# Side-chain edits in a minibinder against a Streptomyces DUF6907 protein

Target, a DUF6907 domain-containing protein from Streptomyces (possibly a single domain of it): MSTDANLRPSGPIVPAYTEATLNLLPAQPTAKQHPEHVEPRTWSFVASPSGELITVTCMDGCNLSHDSDIETPSYPEDIWCQNVGDQVTLPVNDSGQPEEVAILRWTIGVRPWDGRLSNRVPTACVEVMEDAWIEDLDPDAFAQVIATLEERVRGMRAAHAELLRVRAEYIARCQA

Starting binder, 72 residues: MRERVAEFLDANLPGDRRQMIDALMRARAMSFGASPADRRFIHDYAKRRIKEDHPGEYQSPETRNLLHRLRR

Folding the sequences together gives this model.
């Protein structure tokens, strides 16, 4: 029986977004999903150019190894503790084939010896797309970025409803 | 200066992961204090080479951190 349907085969995004769209209710806060518990780490590096041994305690939540700085002399202003967020991707296909492109990867980090004092306390960064960074976000600025994104998603939900309507109208007209 | 660092990266980025890390750390030292334009060029050049020579490493947070230093 030919019920191997004209279901449009879709990339990983379509099934996931279809499921997510149908179930988009405010989720209860998820209990922490950290299979690994990360404790603050104390480590040392040799500072360039002084040669001084400097001891660092990581920012709470830092998930970087710092191995390169431990093994090779580094400039103090280059030290950057970060809690790097999980990667989410979208299949960008304007070059012909879908390529998964990371979007909106956030980090919370601190550069304890940065030239700017404001960077010596934790701030957020958001990589909107490759090499498109919003850096040095204090909590209020980070909240503003989030609010902008929420408004944009609301617009996209409205556009999705319109797509469903227009598509159904068009298909019905073409089959008549 | 940008040319000298680019030649260094051409010679030293190919190889294993440790060689990649060492080359990026050395490129940072060679370009410390460079003009903003030179730092941007070196960053863009290193990024392109990493995507070619080490595509599996480009997304790691550690590699991206090392690349980001080149631009600062």
């Amino acid at each position: 029986m030919s019920t191997d349907a004209n279901l449009r085969p879709s990339g990983p995004i379509v099934p996931a977004y279809t499921e997510a769209t149908l179930n988009l209710l405010p989720a209860q806060p998820t209990a922490k999903q950290h299979p690994e518990h990360v404790e603050p780490r104390t480590w040392s590096f040799v500072a360039s150019p002084s040669g001084e041994l400097i001891t660092v305690t990581c920012m709470d939540g830092c998930n970087l190894s710092h191995d390169s700085d431990i093994e090779t002399p580094s400039y103090p202003e280059d030290i950057w503790c970060q809690n790097v967020g999980d990667q989410v991707t979208l299949p960008v296909n304007d070059s012909g084939q879908p390529e998964e492109v990371a979007i909106l990867r956030w980090t919370i980090g601190v550069r304890p010896w940065d030239g700017r004092l404001s960077n010596r306390v934790p701030t957020a960064c958001v990589e909107v797309m490759e090499d498109a960074w919003i850096e040095d976000l204090d909590p209020d600025a980070f909240a503003q970025v989030i609010a902008t994104l929420e408004e944009r998603v609301r617009g996209m939900r409205a556009a999705h409803a319109e797509l469903l309507r227009v598509r159904a109208e068009y298909i019905a007209r073409c089959q008549a | 200066m940008r040319e000298r660092v680019a030649e260094f990266l051409d010679a030293n980025l190919p190889g294993d992961r440790r060689q990649m890390i060492d080359a990026l750390m050395r490129a940072r030292a060679m370009s410390f204090g460079a003009s903003p334009a030179d730092r941007r060029f070196i960053h863009d050049y290193a990024k392109r080479r990493i995507k070619e020579d080490h595509p599996g490493e480009y997304q790691s947070p550690e590699t991206r951190n090392l690349l980001h230093r080149l631009r600062r």

The target site combined acidic residues (D69, E71, E77, D78, D114, E130, D131, E135) with nonpolar surfaces (L64, Y75, W80, V84, W133) and the basic R105 and R111. All structures and binding outcomes were computed, and none came from experiment. Each trial edited the reference, meaning the best design so far, and was compared with it.

## Helices 4 and 5 at the target strands

Trial 1 combined Q59T and P61L. Binder Q59, in helix 4, made a backbone hydrogen bond to target R105, and P61, in helix 5, lay against target V84. Applied to the starting binder, the pair was predicted to be neutral for binding and was not kept. Both new residues reproduced the old contacts, as might be expected at least for a bond made through backbone.

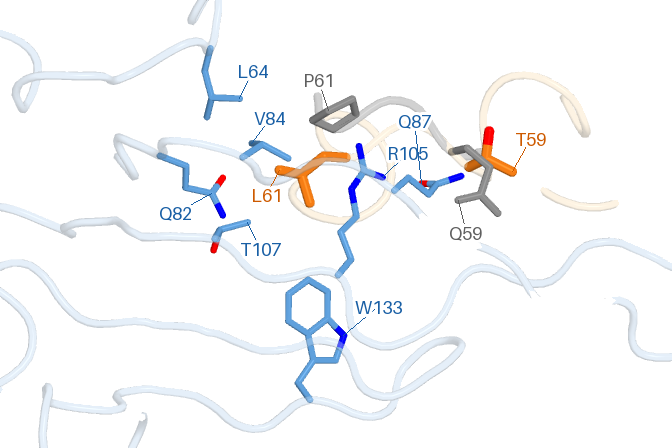
Q59T and P61L near target V84, R105 and W133, with old side chains gray, new ones orange and target residues blue. In every panel, a dashed line is a polar contact in that particular model; the text counts only contacts that most of the models share.

Trial 2 made P61I alone, again replacing the proline on target V84. Compared with the reference, it was predicted to enhance affinity and was carried forward. Isoleucine packed against target V84, R105 and W133, so its branched shape probably covered this patch better than proline or leucine.

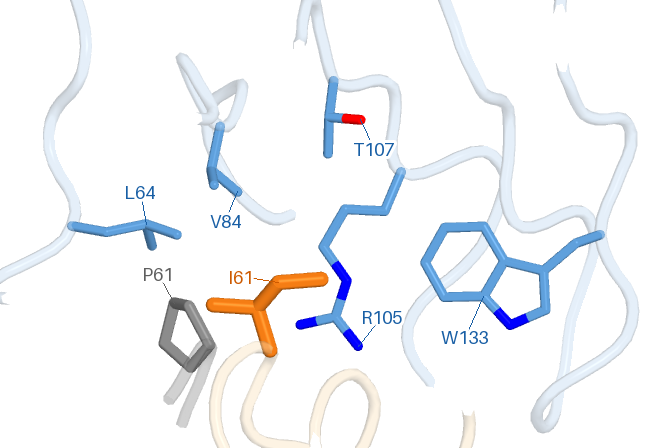
P61I beside target V84, R105 and W133.

## Helix 2, the following loop and helix 5

Trial 3 introduced A29Y in helix 2, where alanine only grazed target Y75. The prediction was of essentially no effect, and the edit was dropped. Tyrosine packed against target Y75 and hydrogen-bonded to the backbone of target P73, but these added contacts brought no evident gain.

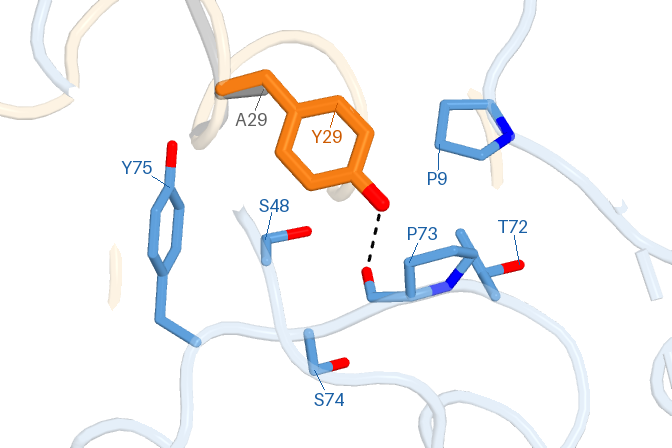
A29Y near target P73 and Y75, with the old binder laid onto the new pose.

Trial 4 paired F32Y with H68N. Binder loop residue F32 rested on target Y75 and E77, while H68 in helix 5 packed against and hydrogen-bonded to target E135. With these edits, the binder was expected to bind more avidly, and it became the reference. Y32 stayed on target Y75 and added a hydrogen bond to E77, whereas N68 only brushed target W80 and R111. The new hydroxyl may have helped, but neither edit was tested alone.

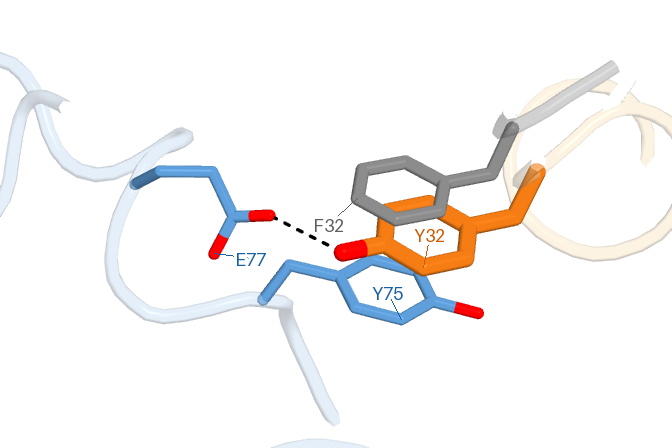
F32Y beside target Y75 and E77.

Trial 5 made R64V in helix 5. The arginine formed salt bridges with target E127 and D131 but also lay near the like-charged target R105. Once valine was introduced, the modelled interaction weakened sharply. V64 scarcely reached target R105, and binder I61 lost its packing on target R105 and W133. Valine, which suits helices poorly, may have unsettled this segment.

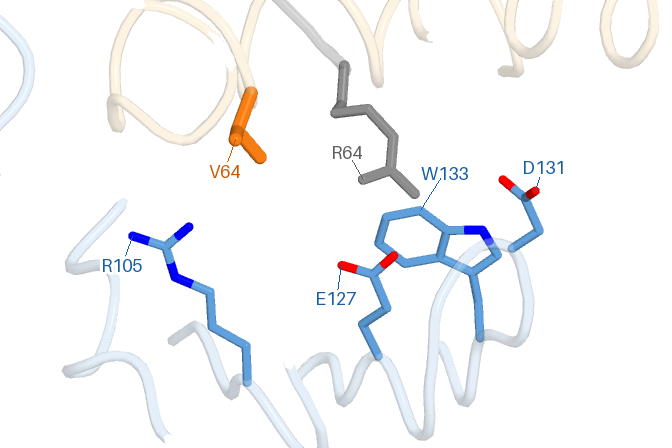
R64V among target R105, E127, D131 and W133.

Trial 6 combined R28H and N68W. Binder R28, in helix 2, lay on target Y75 and formed a salt bridge with D78; N68 was in marginal contact with target W80 and R111. Engineered into the reference, the pair greatly loosened predicted binding. H28 kept the packing but offered target D78 only a hydrogen bond, and W68 packed on target W80 and R111. Either the lost charge or the added bulk could have been responsible.

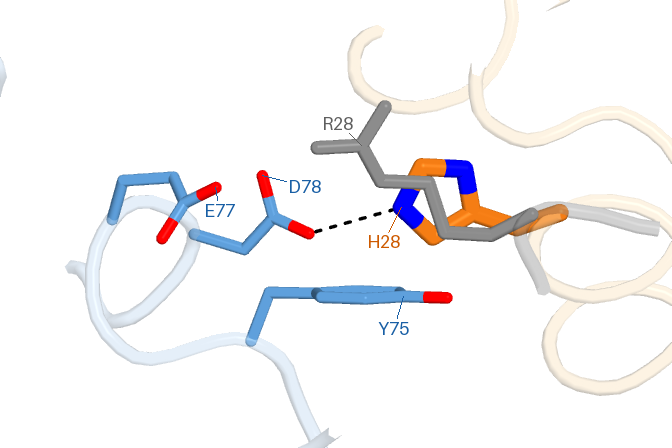
R28H beside target Y75, E77 and D78.

Trial 7 made R72H at the binder's C terminus. The arginine formed salt bridges with target D78 and D114, hydrogen-bonded to the E77 backbone and packed against R111 despite their shared charge. Applied to the reference, the edit was predicted to be detrimental. Histidine made only a hydrogen bond to target R111, probably being too short and too weakly charged to span the acidic groups.

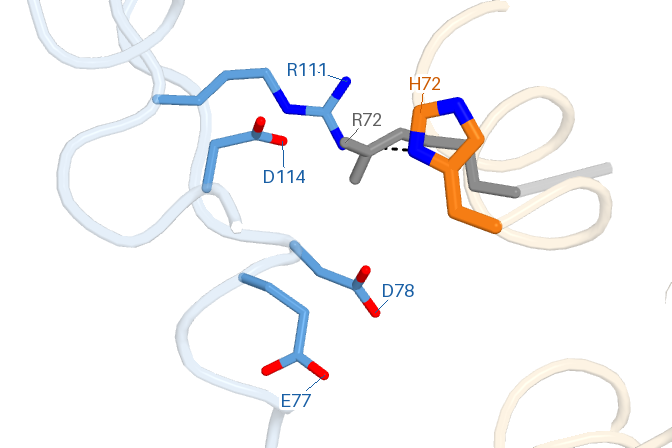
R72H among target E77, D78, R111 and D114.

Trial 8 introduced Y32P, replacing the loop tyrosine that engaged target Y75 and E77. Compared with the reference, it was predicted to reduce affinity. Proline made no lasting target contact, which suggested that the aromatic side chain had been useful.

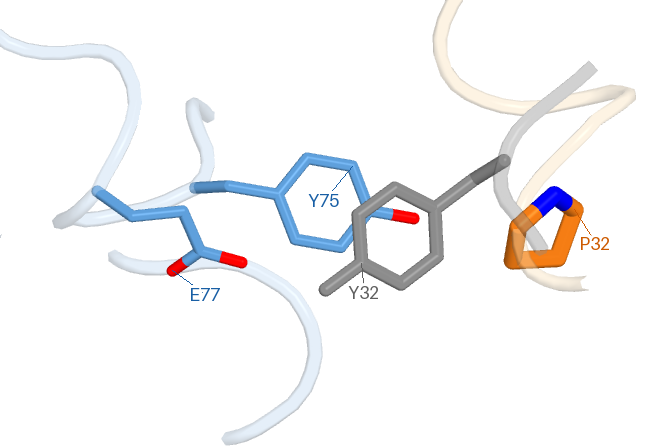
Y32P near target Y75 and E77.

## Helices 3 and 5 along the acidic and aromatic surfaces

Trial 9 made N65F in helix 5, where asparagine packed on target W80 and hydrogen-bonded to Q82. The computed effect was strongly unfavorable. Phenylalanine still met target W80 but could not bond to Q82, and binder R72 lost its links to target E77 and D78. The position appeared to suit a compact polar residue.

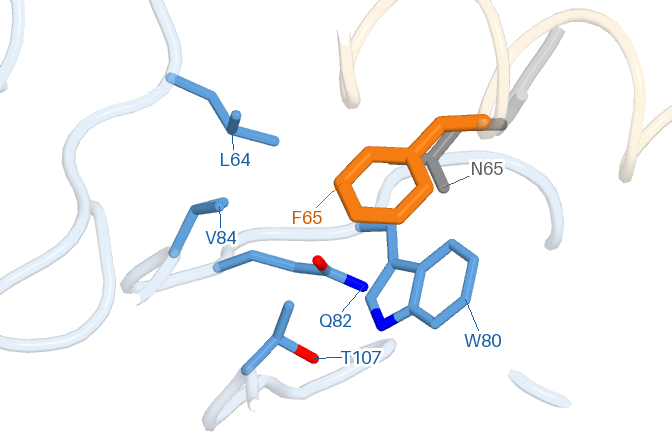
N65F beside target W80 and Q82.

Trial 10 made K51V in helix 3, removing a lysine that paired with target E130 and D131. With this edit, the binder was expected to bind much as before, and the reference was unchanged. Valine made no persistent contact, so those salt bridges probably contributed little, as is common for ion pairs exposed to water.

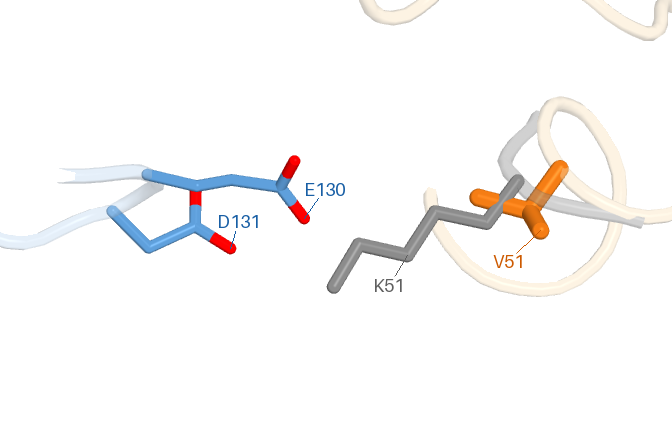
K51V near target E130 and D131.

Trial 11 reversed charges in helix 5 with R64E and R69E. Binder R64 paired with target E127 and D131; binder R69 formed a salt bridge with target D69, packed on D78 and hydrogen-bonded to its backbone. Once both edits were introduced, the predicted interaction became much weaker. No reliable bound arrangement emerged. Repulsion from the acidic surface was a likely cause, though the share of each edit was unknown.

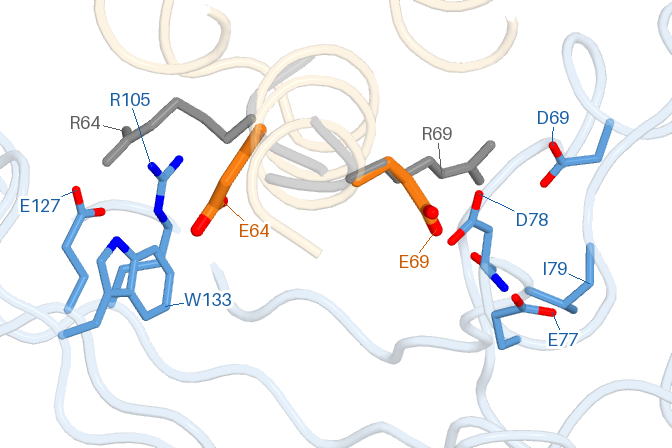
R64E and R69E laid onto the earlier design's pose, near target D69, D78, R105 and E127.

Trial 12 combined I61W and E62M. Binder I61 covered target V84, R105 and W133, while E62 packed on target L64 and hydrogen-bonded to the side chain and backbone of S65. Engineered into the reference, the pair loosened predicted binding. Tryptophan kept the patch and reached target T107, but methionine made no stable contact, and binder R69 and R72 lost bonds to target D78. Lost polar anchoring, excess bulk or both may have been responsible.

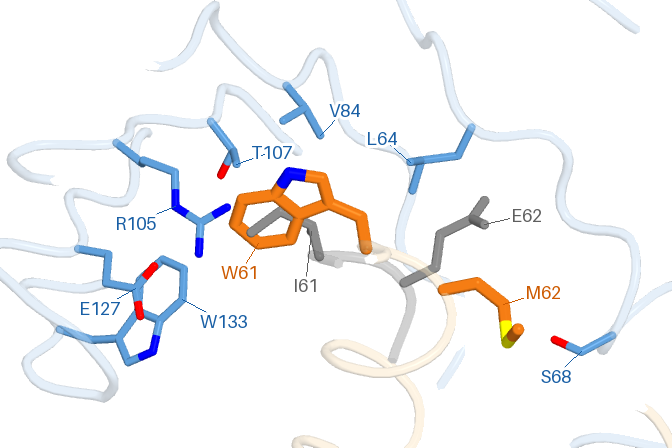
I61W and E62M near target L64, V84, R105, T107 and W133.

Trial 13 introduced R64P, again replacing the arginine near target R105, E127 and D131. Applied to the reference, it was predicted to be detrimental. Proline had no sustained contact, and binder Q59 lost its backbone bond to target R105. Helix distortion was plausible, although the contacts did not explain why valine had fared worse.

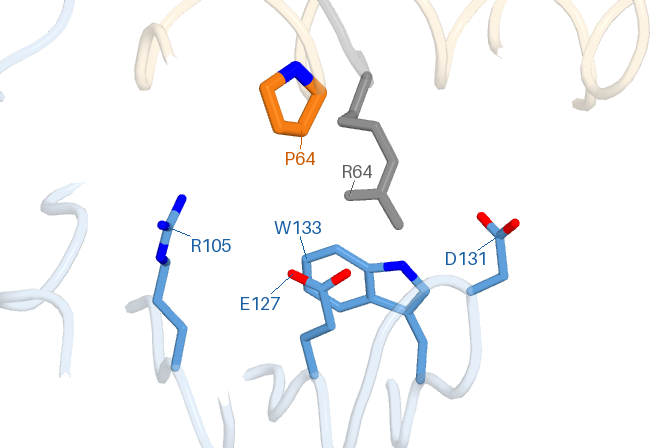
R64P among target R105, E127, D131 and W133.

## Flanking arginines and the body of helix 5

Trial 14 paired R28Y with R71H. Binder R28 engaged target Y75 and D78, and R71 in helix 5 formed a salt bridge with target E135. Compared with the reference, the pair was predicted to reduce affinity severely. The binder could not be placed with confidence, perhaps because less positive charge faced the acidic site.

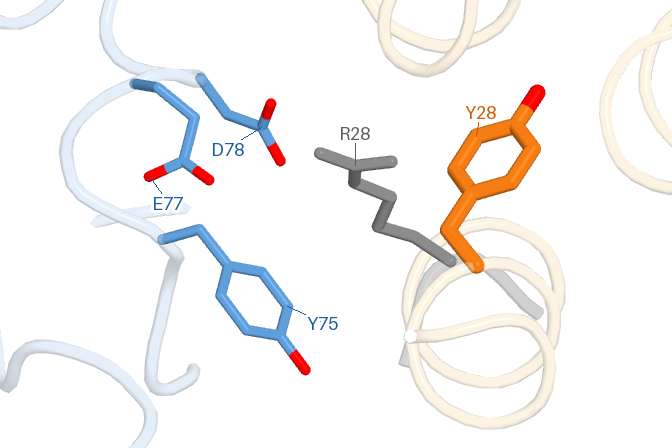
R28Y laid onto the earlier design's pose, near target Y75, E77 and D78.

Trial 15 made R71N alone, replacing the binder's partner for target E135. The prediction showed no appreciable effect, and the edit was not kept. Asparagine held no regular contact, so this salt bridge seemed dispensable, which pointed toward R28Y as the likelier source of the preceding loss.

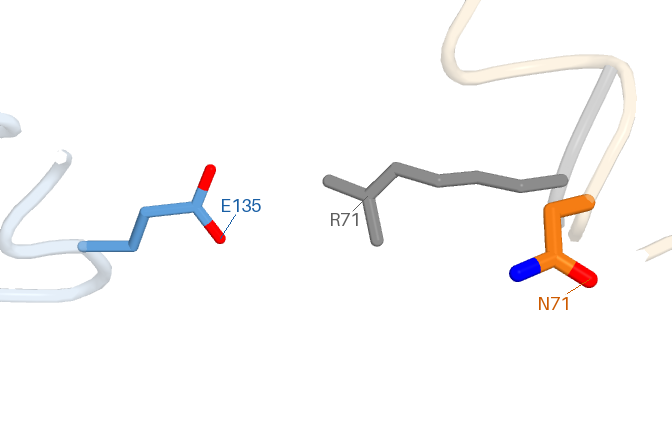
R71N near target E135.

Trial 16 combined L66A and R69F in helix 5. Binder L66 only skimmed target S68, whereas R69 engaged target D69 and D78. With these edits, the binder was expected to bind far less avidly. No dependable pose was obtained. Phenylalanine could not replace arginine's ionic and hydrogen bonds, though shortening L66 might also have affected the binder's own packing.

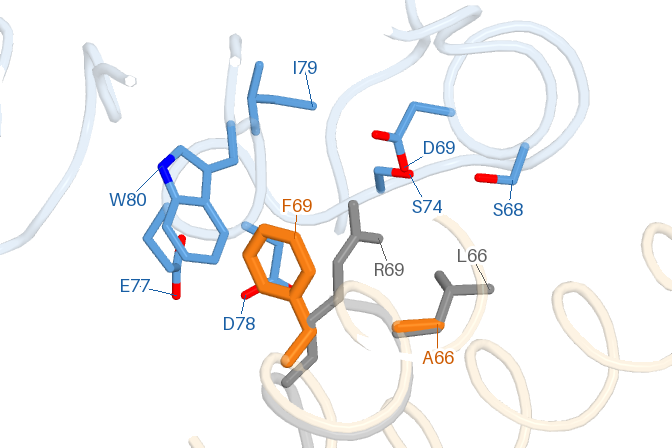
L66A and R69F laid onto the earlier design's pose, near target S68, D69 and D78.

Trial 17 made E62Y, replacing the glutamate held against target L64 and S65. Once it was introduced, the modelled interaction weakened greatly. Tyrosine instead packed on and hydrogen-bonded to target S68, the binder shifted, and binder K47 and R64 lost their salt bridges to target D131. The ring probably could not fit where glutamate had sat.

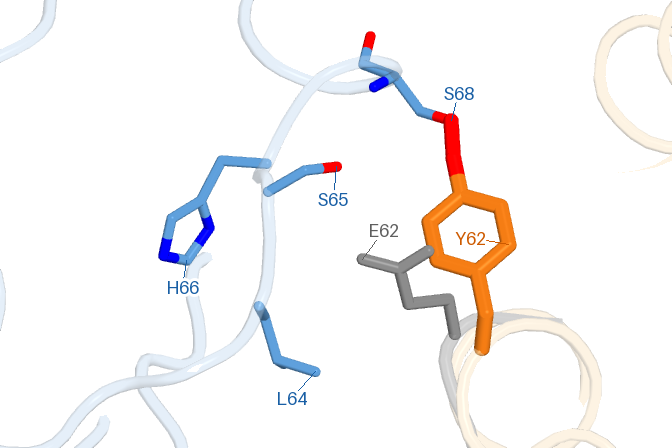
E62Y near target L64, S65 and S68.

Trial 18 combined E7A and R64Q. Binder E7, in helix 1, had no consistent target contact; R64 paired with target E127 and D131 close to R105. Engineered into the reference, the pair tightened predicted binding and was kept. A7 likewise stayed clear of the target, and Q64 lightly touched target W133, so the old salt bridges were not essential. Glutamine may have relieved repulsion from target R105 while suiting the helix better than valine or proline. E7A also removed a negative charge, however, and neither edit was isolated.

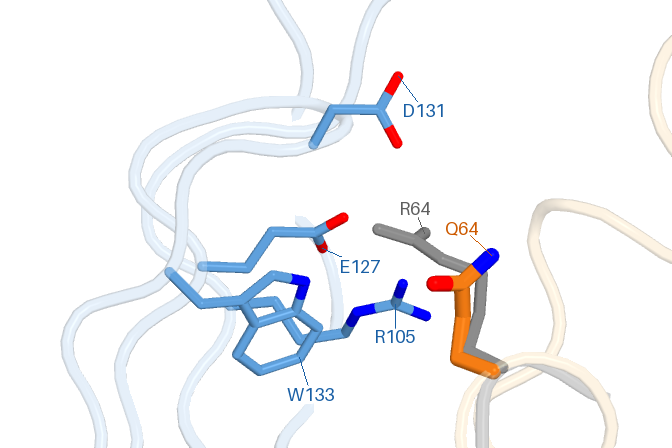
R64Q among target R105, E127, D131 and W133.

## The resulting interface

The best design came from trial 18 and carried E7A, F32Y, P61I, R64Q and H68N. It was predicted to bind far better than the starting binder, with a confidently modelled interface.

Final binder: MRERVAAFLDANLPGDRRQMIDALMRARAMSYGASPADRRFIHDYAKRRIKEDHPGEYQSIETQNLLNRLRR

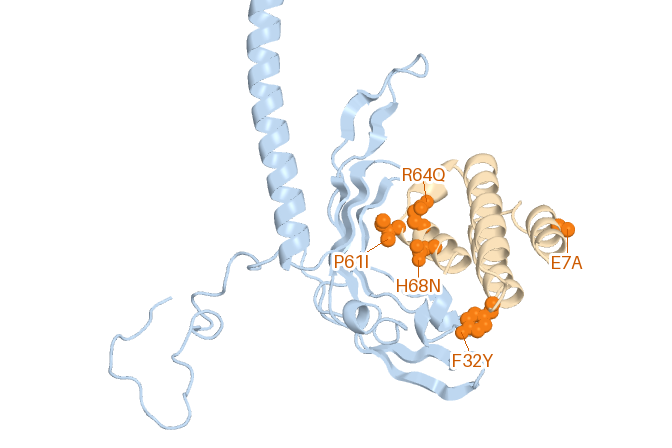
The final complex, with the target pale blue, the binder pale orange and side chains that differ from the start as orange spheres.

The predictions favored isoleucine at binder position 61 over target V84, R105 and W133, an aromatic residue at 32 on target Y75 and E77, and a compact polar residue at 65 beside target W80 and Q82. They also favored arginine at binder 72 and, on evidence from paired edits only, at 28 and 69, facing the acidic cluster of target D69, D78 and D114. Glutamate was preferred at binder 62, although its contacts did not persist in the final model, and glutamine at 64 did well alongside E7A. The salt bridges of binder K51 and R71 appeared optional. The predictions argued against aromatic bulk at binder 62 or 65, valine or proline at 64, proline at 32, and reversing the charges at 64 and 69 together.